Tuning a helical minibinder against SixA

The target is the phosphohistidine phosphatase SixA from Desulfovibrionaceae, possibly one domain of the full protein: MRIHLMQHGVCLSKELDKHQPLSPVGREQIEKSARAAQVLGLGFELIVTSPKTRTLETARIMAEYTGYPPSRIQVTDVVTAMTPAQKTLDYIRDYNGLESILIVGHLPSLGALASHILTTRTPVDIAIENGGLMQLEMDMTHQCGTLNWYLTPVQLGVIGES

The starting binder has 85 residues: GKKELENLIYLLVLLIKYAKKGQIDEETVEEAEEKIRNELNLKELEKVKKKLDEMEKEDPSLKELKAYIEAYDAAVESIKEGKNQ

Here is the predicted structure of the unmutated complex.
Amino acid sequence: MRIHLMQHGVCLSKELDKHQPLSPVGREQIEKSARAAQVLGLGFELIVTSPKTRTLETARIMAEYTGYPPSRIQVTDVVTAMTPAQKTLDYIRDYNGLESILIVGHLPSLGALASHILTTRTPVDIAIENGGLMQLEMDMTHQCGTLNWYLTPVQLGVIGES
Amino acid sequence: GKKELENLIYLLVLLIKYAKKGQIDEETVEEAEEKIRNELNLKELEKVKKKLDEMEKEDPSLKELKAYIEAYDAAVESIKEGKNQ
Repeated sequence: MRIHLMQHGVCLSKELDKHQPLSPVGREQIEKSARAAQVLGLGFELIVTSPKTRTLETARIMAEYTGYPPSRIQVTDVVTAMTPAQKTLDYIRDYNGLESILIVGHLPSLGALASHILTTRTPVDIAIENGGLMQLEMDMTHQCGTLNWYLTPVQLGVIGES
Repeated sequence: GKKELENLIYLLVLLIKYAKKGQIDEETVEEAEEKIRNELNLKELEKVKKKLDEMEKEDPSLKELKAYIEAYDAAVESIKEGKNQ
């Protein structure tokens, strides 16, 4: 199973809007990242997001550019910022048989999830920027993972212009 | 249980590491504080404090999270003393 991880785009401060939607700059970056996903030919059989406005908006933009029906986006509380990695993995295992999924979430939990998939005992620090995209390959039989790639927002912007 | 507490400590440490890089929003900090307040008893708070003391030797930025946990613990003790007297 290819597991794609994306941190939501840059959002407004709580002082400007308590729901913290994507900022204009953050929305523009997510559109560039989504266009890069389209150029790369990425397709998702499942898009999962937390219930936060910033992750919902990020997930909808990704869905639009990759041909995923926005009405099929799954909203769940097991990809929130403070969700333990094992809880997210238990959710993903219910979708065993899918080939490609996208999770739009938050730090620190996305970093913890990536580390948990890639290591067995000693965690590693994983960098995931706002609007960056990571692809992991998980072997569901041996419960081990491979980092296929990570693309920064800047790199995705370059790819999306090609 | 023990595993849940270890997971929470790990996520709190990561939260601080990412926050130092400017990668964490205020809502995430508030979510972490709410988990501490709602999910930990006094014995578990002492374990978190002890673990953070050990980690602070290597990462002094954990001092702010310790101060929050200490203030919460002190408030709970004050309430118990008032009710038991």

The site combines a largely nonpolar surface (target Ala81, Met82, Pro84, Leu107, Pro108 and Ala112) with a charged patch (target Lys14, Lys52 and Arg54). The binder's first helix lies along the nonpolar surface, a loop passes target Leu107, and the second helix reaches both Met82 and the charged patch.

All structures and binding outcomes here are computed predictions, with no affinity measurements behind them. Each variant is made from, and compared with, the best design so far, called the baseline. Changes are always to the binder.

Variant 1. E31G removes the side chain of Glu31, which sits in the second helix and packs against target Met82. The predicted result is a loss of affinity, so the baseline stays. Gly31 makes no lasting contact with the target, although binder Tyr18 now packs against target Ile126. The lost contact and glycine's poor fit to helices may both contribute.

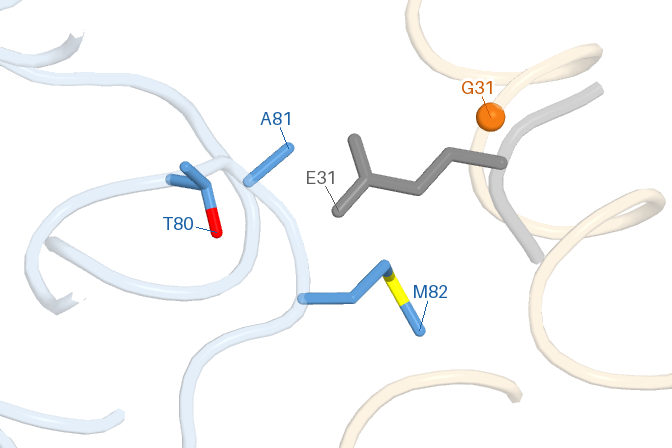
E31G beside target Thr80, Ala81 and Met82, with the old side chain in gray, the new one in orange and target residues in blue. Only one of the repeated predictions is pictured each time, with dashes for its possible hydrogen bonds; the text goes by what most predictions agree on, which may be fewer bonds.

Variant 2. L11K puts a positive charge in the first helix, where Leu11 packs against target Met82, Pro84 and Pro108. This variant is expected to bind much more weakly than the baseline and is dropped. The model cannot place it on the target with confidence, so its contacts are unknown. A charge would probably be costly to bury among these nonpolar residues, away from water.

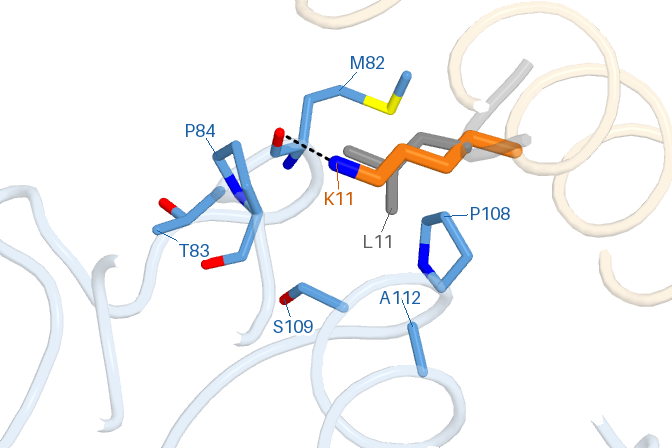
L11K with target Met82, Pro84, Pro108 and their neighbors.

Variant 3. Y18V shrinks Tyr18, a first-helix residue that packs against target Leu107 and Pro108 and hydrogen-bonds to the backbone of target Ile126. I read the prediction as a large loss for binding, and Tyr18 stays. No reliable bound arrangement emerges. Valine has neither the ring's reach nor its hydroxyl, so it likely gives up packing and the hydrogen bond together.

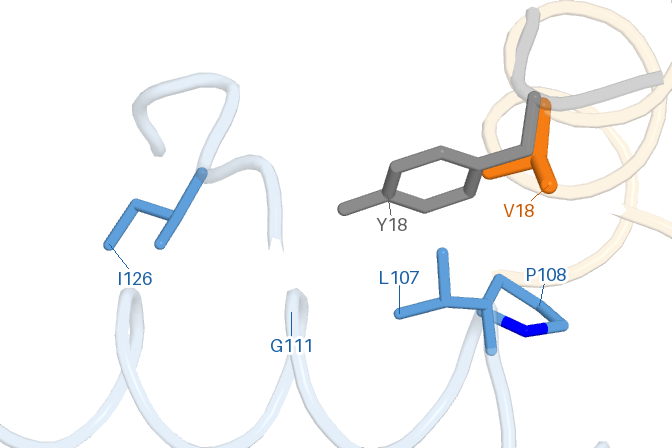
Y18V with target Leu107, Pro108, Gly111 and Ile126.

Variant 4. E31L replaces Glu31, which rests on target Met82, with a nonpolar side chain of similar size. The interface is predicted to be far less stable, and the change is discarded. The model again leaves the binder's placement uncertain. Leucine suits helices and might seem a natural partner for methionine. Since both it and glycine fare poorly, the glutamate's charge or polarity may matter here, near the target's basic patch.

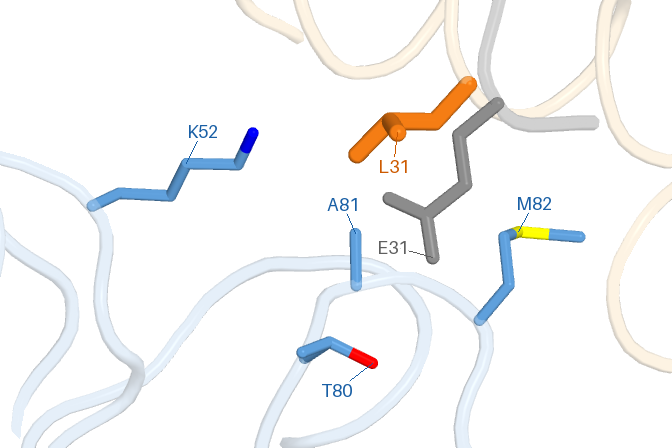
E31L with target Lys52, Thr80, Ala81 and Met82.

Variant 5. L8F enlarges Leu8, a first-helix residue that only grazes target Met82. With this change, the binder's hold is predicted to tighten, and the variant becomes the baseline. Phe8 packs against Met82, while binder Tyr10 loses its contact with target Ala112 and binder Ala32 loses its own with Met82. The ring probably fills space that leucine leaves open, and aromatic rings pair well with methionine's polarizable sulfur.

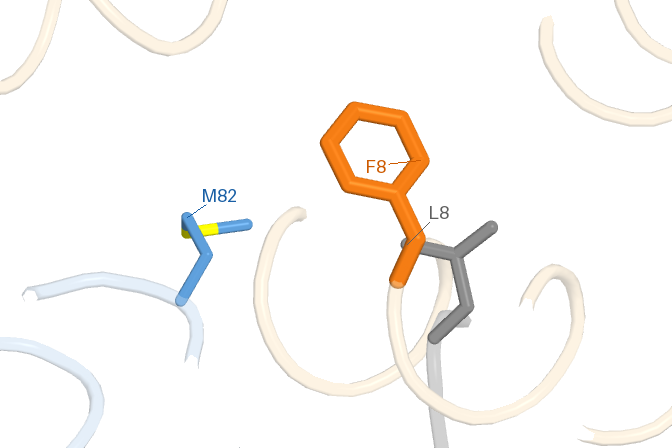
L8F next to target Met82.

Variant 6. L15H introduces a polar ring at Leu15, which packs against target Pro108 from the first helix. The computed verdict is sharply reduced binding, so Leu15 stays. His15 still touches Pro108, and binder Leu14 gains a contact with it too. Contact alone is evidently not enough: the histidine's nitrogens need hydrogen-bond partners, which a proline ring cannot supply.

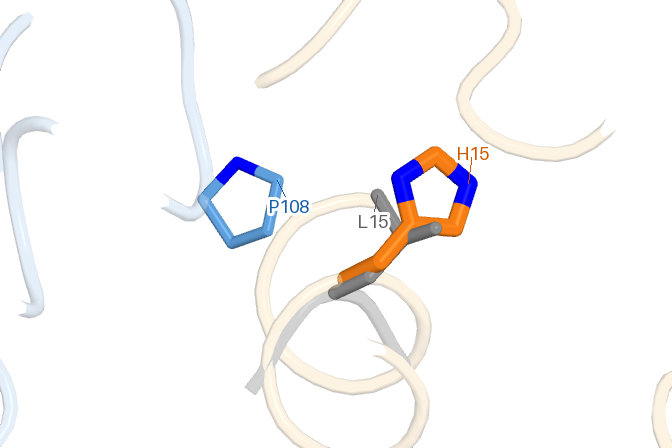
L15H next to target Pro108.

Variant 7. E27Y places an aromatic ring at Glu27 in the second helix. This glutamate only brushes target Gln20 and Arg54 in the current model, though it forms salt bridges with target Lys52 and Arg54 in the starting one. Predicted affinity falls, and the baseline stands. Tyr27 packs against target Cys11, Leu12, Ser13 and Gln20, and binder Ala32 regains Met82. The added packing apparently does not repay the loss of a negative charge near basic residues.

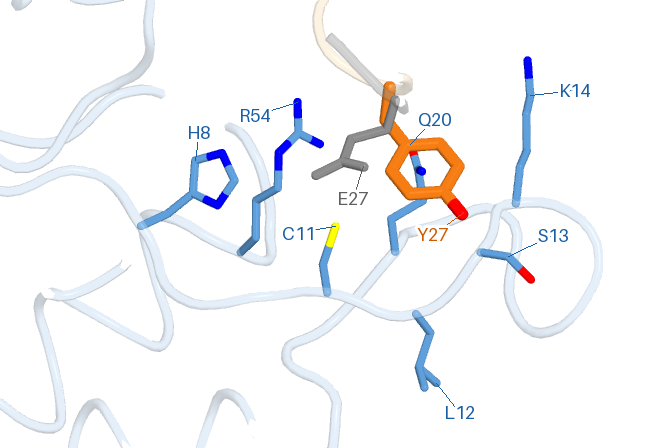
E27Y with target Cys11, Leu12, Ser13, Gln20, Arg54 and their neighbors.

Variant 8. I24L moves a methyl branch in Ile24, the loop residue that packs against target Leu107. The variant is expected to bind far more weakly than the baseline and is set aside. Leu24 still packs against Leu107, and binder Tyr10 recovers target Ala112, so the contacts do not explain the drop. Isoleucine's branch close to the backbone may help set the loop's shape.

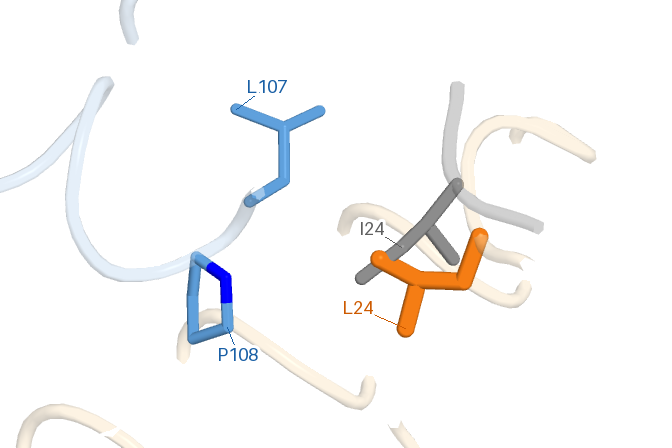
I24L with target Leu107 and Pro108.

Variant 9. E27T puts a short, neutral, polar side chain in place of Glu27, with its light contacts to target Gln20 and Arg54. As I read the model, this is a loss for binding, and the baseline is unchanged. Thr27 packs against target Cys11 and Gln20. Tyrosine and threonine differ greatly in size but both remove the charge, which makes that the likelier cause.

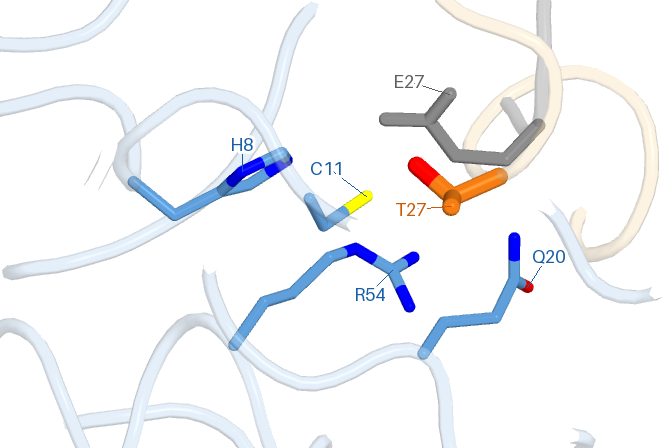
E27T with target His8, Cys11, Gln20 and Arg54.

Variant 10. D25Q lengthens and neutralizes Asp25, a loop residue that lies just within reach of target His8 in the baseline. The modelled interface becomes much less stable, so Asp25 stays. Gln25 packs against target His8 and Cys11, while binder Tyr10 and Leu14 pick up target Ala112 and Pro108, respectively. Charge may again outweigh packing, since Asp25 pairs with target Arg54 in the starting model. An aspartate just before a helix can also cap it.

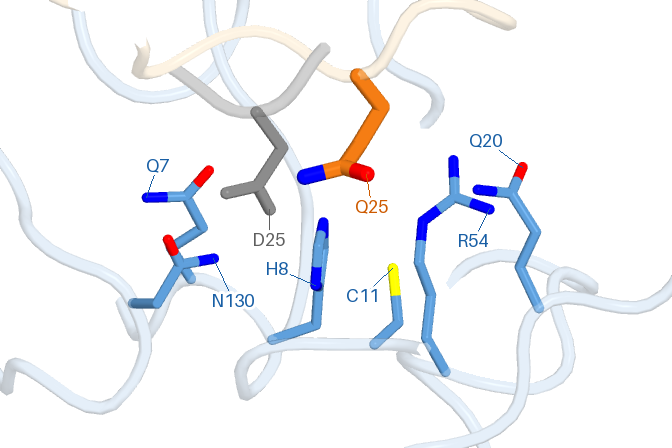
D25Q with target His8, Cys11, Arg54 and their neighbors.

Variant 11. L65I alters the branching of Leu65, which lies in the fourth helix and has no persistent contact with the target. With it in place, the binder is predicted to grip more tightly, and the baseline becomes L8F/L65I. Ile65 makes no lasting target contact either, so the interface offers no explanation. An effect on the binder's own packing is possible.

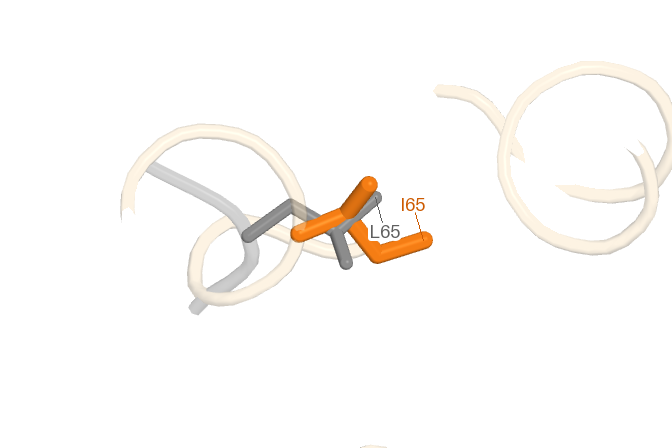
L65I, with no target residue near enough to be drawn.

Variant 12. L11Y brings a large ring with a hydroxyl to the spot where Leu11 meets target Met82, Pro84 and Pro108. The prediction is greatly reduced binding, and Leu11 stays. Tyr11 keeps those partners, adds target Thr83, Ser109 and Ala112, and hydrogen-bonds to the backbone of target Thr83 and Ala85. Meanwhile, binder Leu14 shifts from Ala112 to Pro108, hinting that the ring displaces the helix. Together with the lysine result, this suggests a space suited to a medium-sized nonpolar side chain.

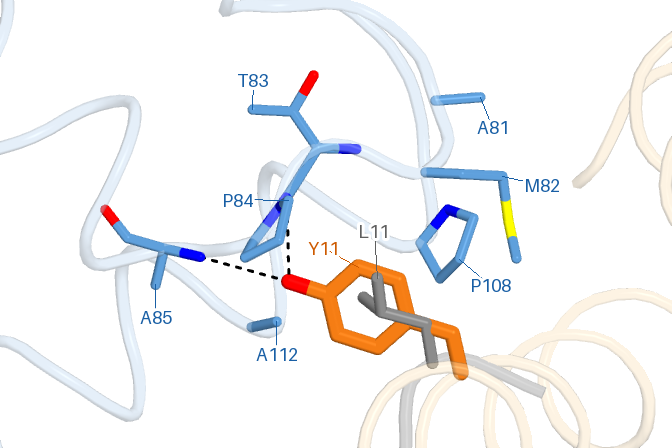
L11Y with target Met82, Thr83, Pro84, Ala85, Pro108 and their neighbors.

Variant 13. L12I changes the shape of binder Leu12, a first-helix residue in marginal contact with target Met82. Predicted affinity declines, and the change is not kept. Ile12 is just as marginal. Binder Glu27 gains packing with target Gln20, Glu31 a salt bridge with Arg54 and Ala32 a contact with Met82, while binder Thr28 loses target Ala81. These mixed shifts give no clear cause, though isoleucine is generally less comfortable in a helix.

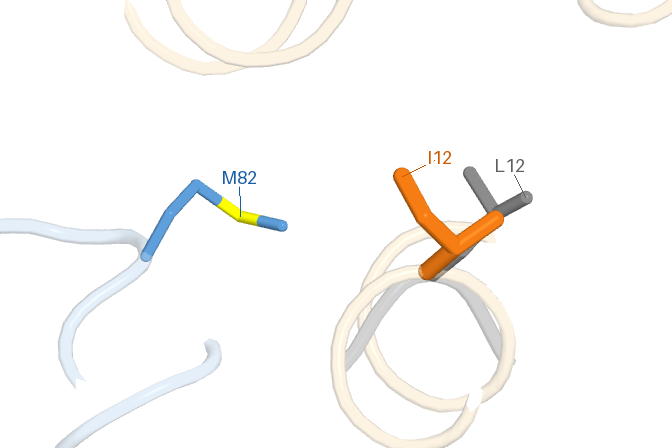
L12I next to target Met82.

Variant 14. E27D shortens Glu27 while keeping its charge. In this baseline's model, the glutamate packs against target Lys14 and forms salt bridges with target Lys52 and Arg54. The variant is expected to bind more strongly, and the baseline becomes L8F/E27D/L65I. Asp27 gives up the Lys14 contact but keeps the salt bridges, and binder Asp25 now packs against Arg54. A shorter acid may hold the same partners at less cost in flexibility, while supplying the charge that tyrosine and threonine lack.

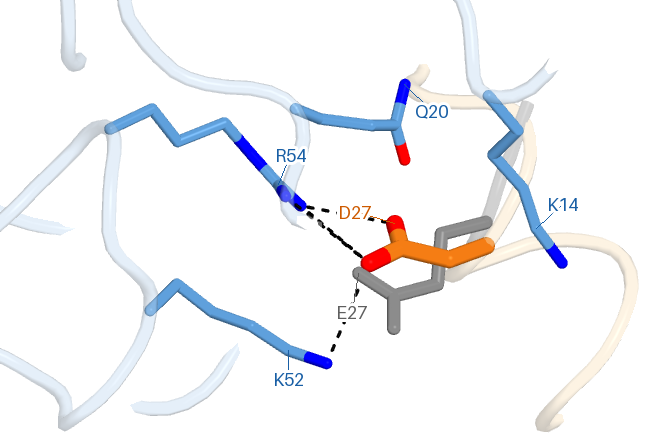
E27D with target Lys14, Gln20, Lys52 and Arg54.

Variant 15. I79H puts a polar ring at Ile79, a fourth-helix residue with no sustained target contact. To my eye, the prediction shows essentially no effect on binding, so the baseline stays. His79 also stays off the target, while binder Glu31 trades its packing on target Met82 for a salt bridge with Lys52. The position is probably too remote for this change to matter.

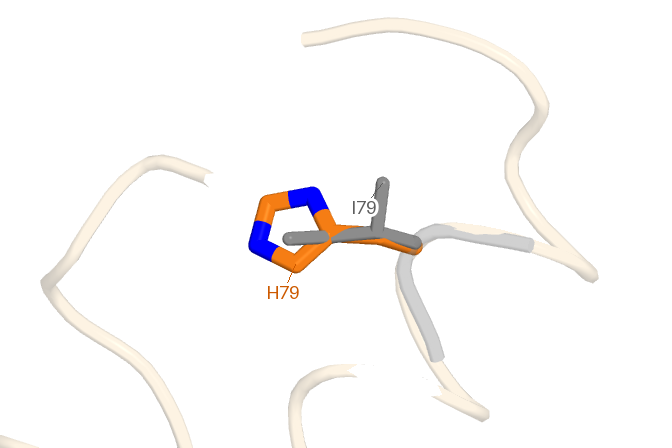
I79H, which has no target residue close enough to show.

The best design overall is L8F/E27D/L65I. It has a confidently modelled interface and is predicted to bind much better than the starting design: GKKELENFIYLLVLLIKYAKKGQIDEDTVEEAEEKIRNELNLKELEKVKKKLDEMEKEDPSLKEIKAYIEAYDAAVESIKEGKNQ

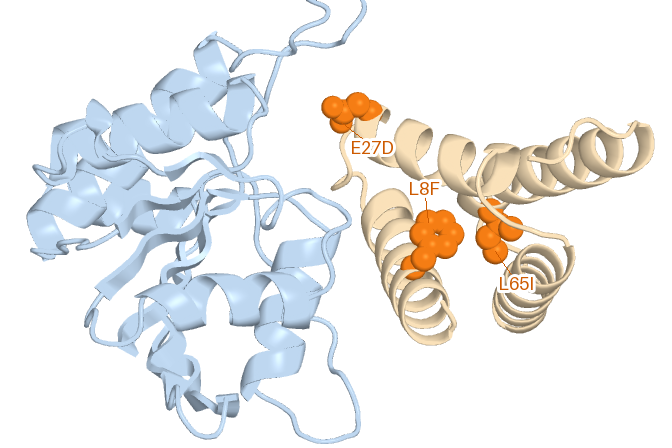
The final complex, with the target in pale blue, the binder in pale orange and side chains that differ from the start as orange spheres.

For this target, the predictions favor a closely fitted nonpolar face beside a group of acids. On the binder's nonpolar face, they favor an aromatic ring at position 8 against target Met82, and leucines at 11 and 15 against Met82 and Pro108. Tyr18 covers target Leu107 and Pro108 and bonds to the Ile126 backbone, while Ile24 rests on Leu107. Leucine is preferred to isoleucine at position 12, and the reverse at 65, away from the interface.

Among the acids, the predictions favor binder Asp25 against target His8 and Arg54, Asp27 against target Lys52 and Arg54, and Glu31 beside target Met82. They argue against neutralizing these acids, putting charge or bulk at position 11, making position 15 polar, shrinking Tyr18 or reshaping Ile24. Extra contacts tend not to raise predicted affinity when they cost a well-placed charge or a snug fit.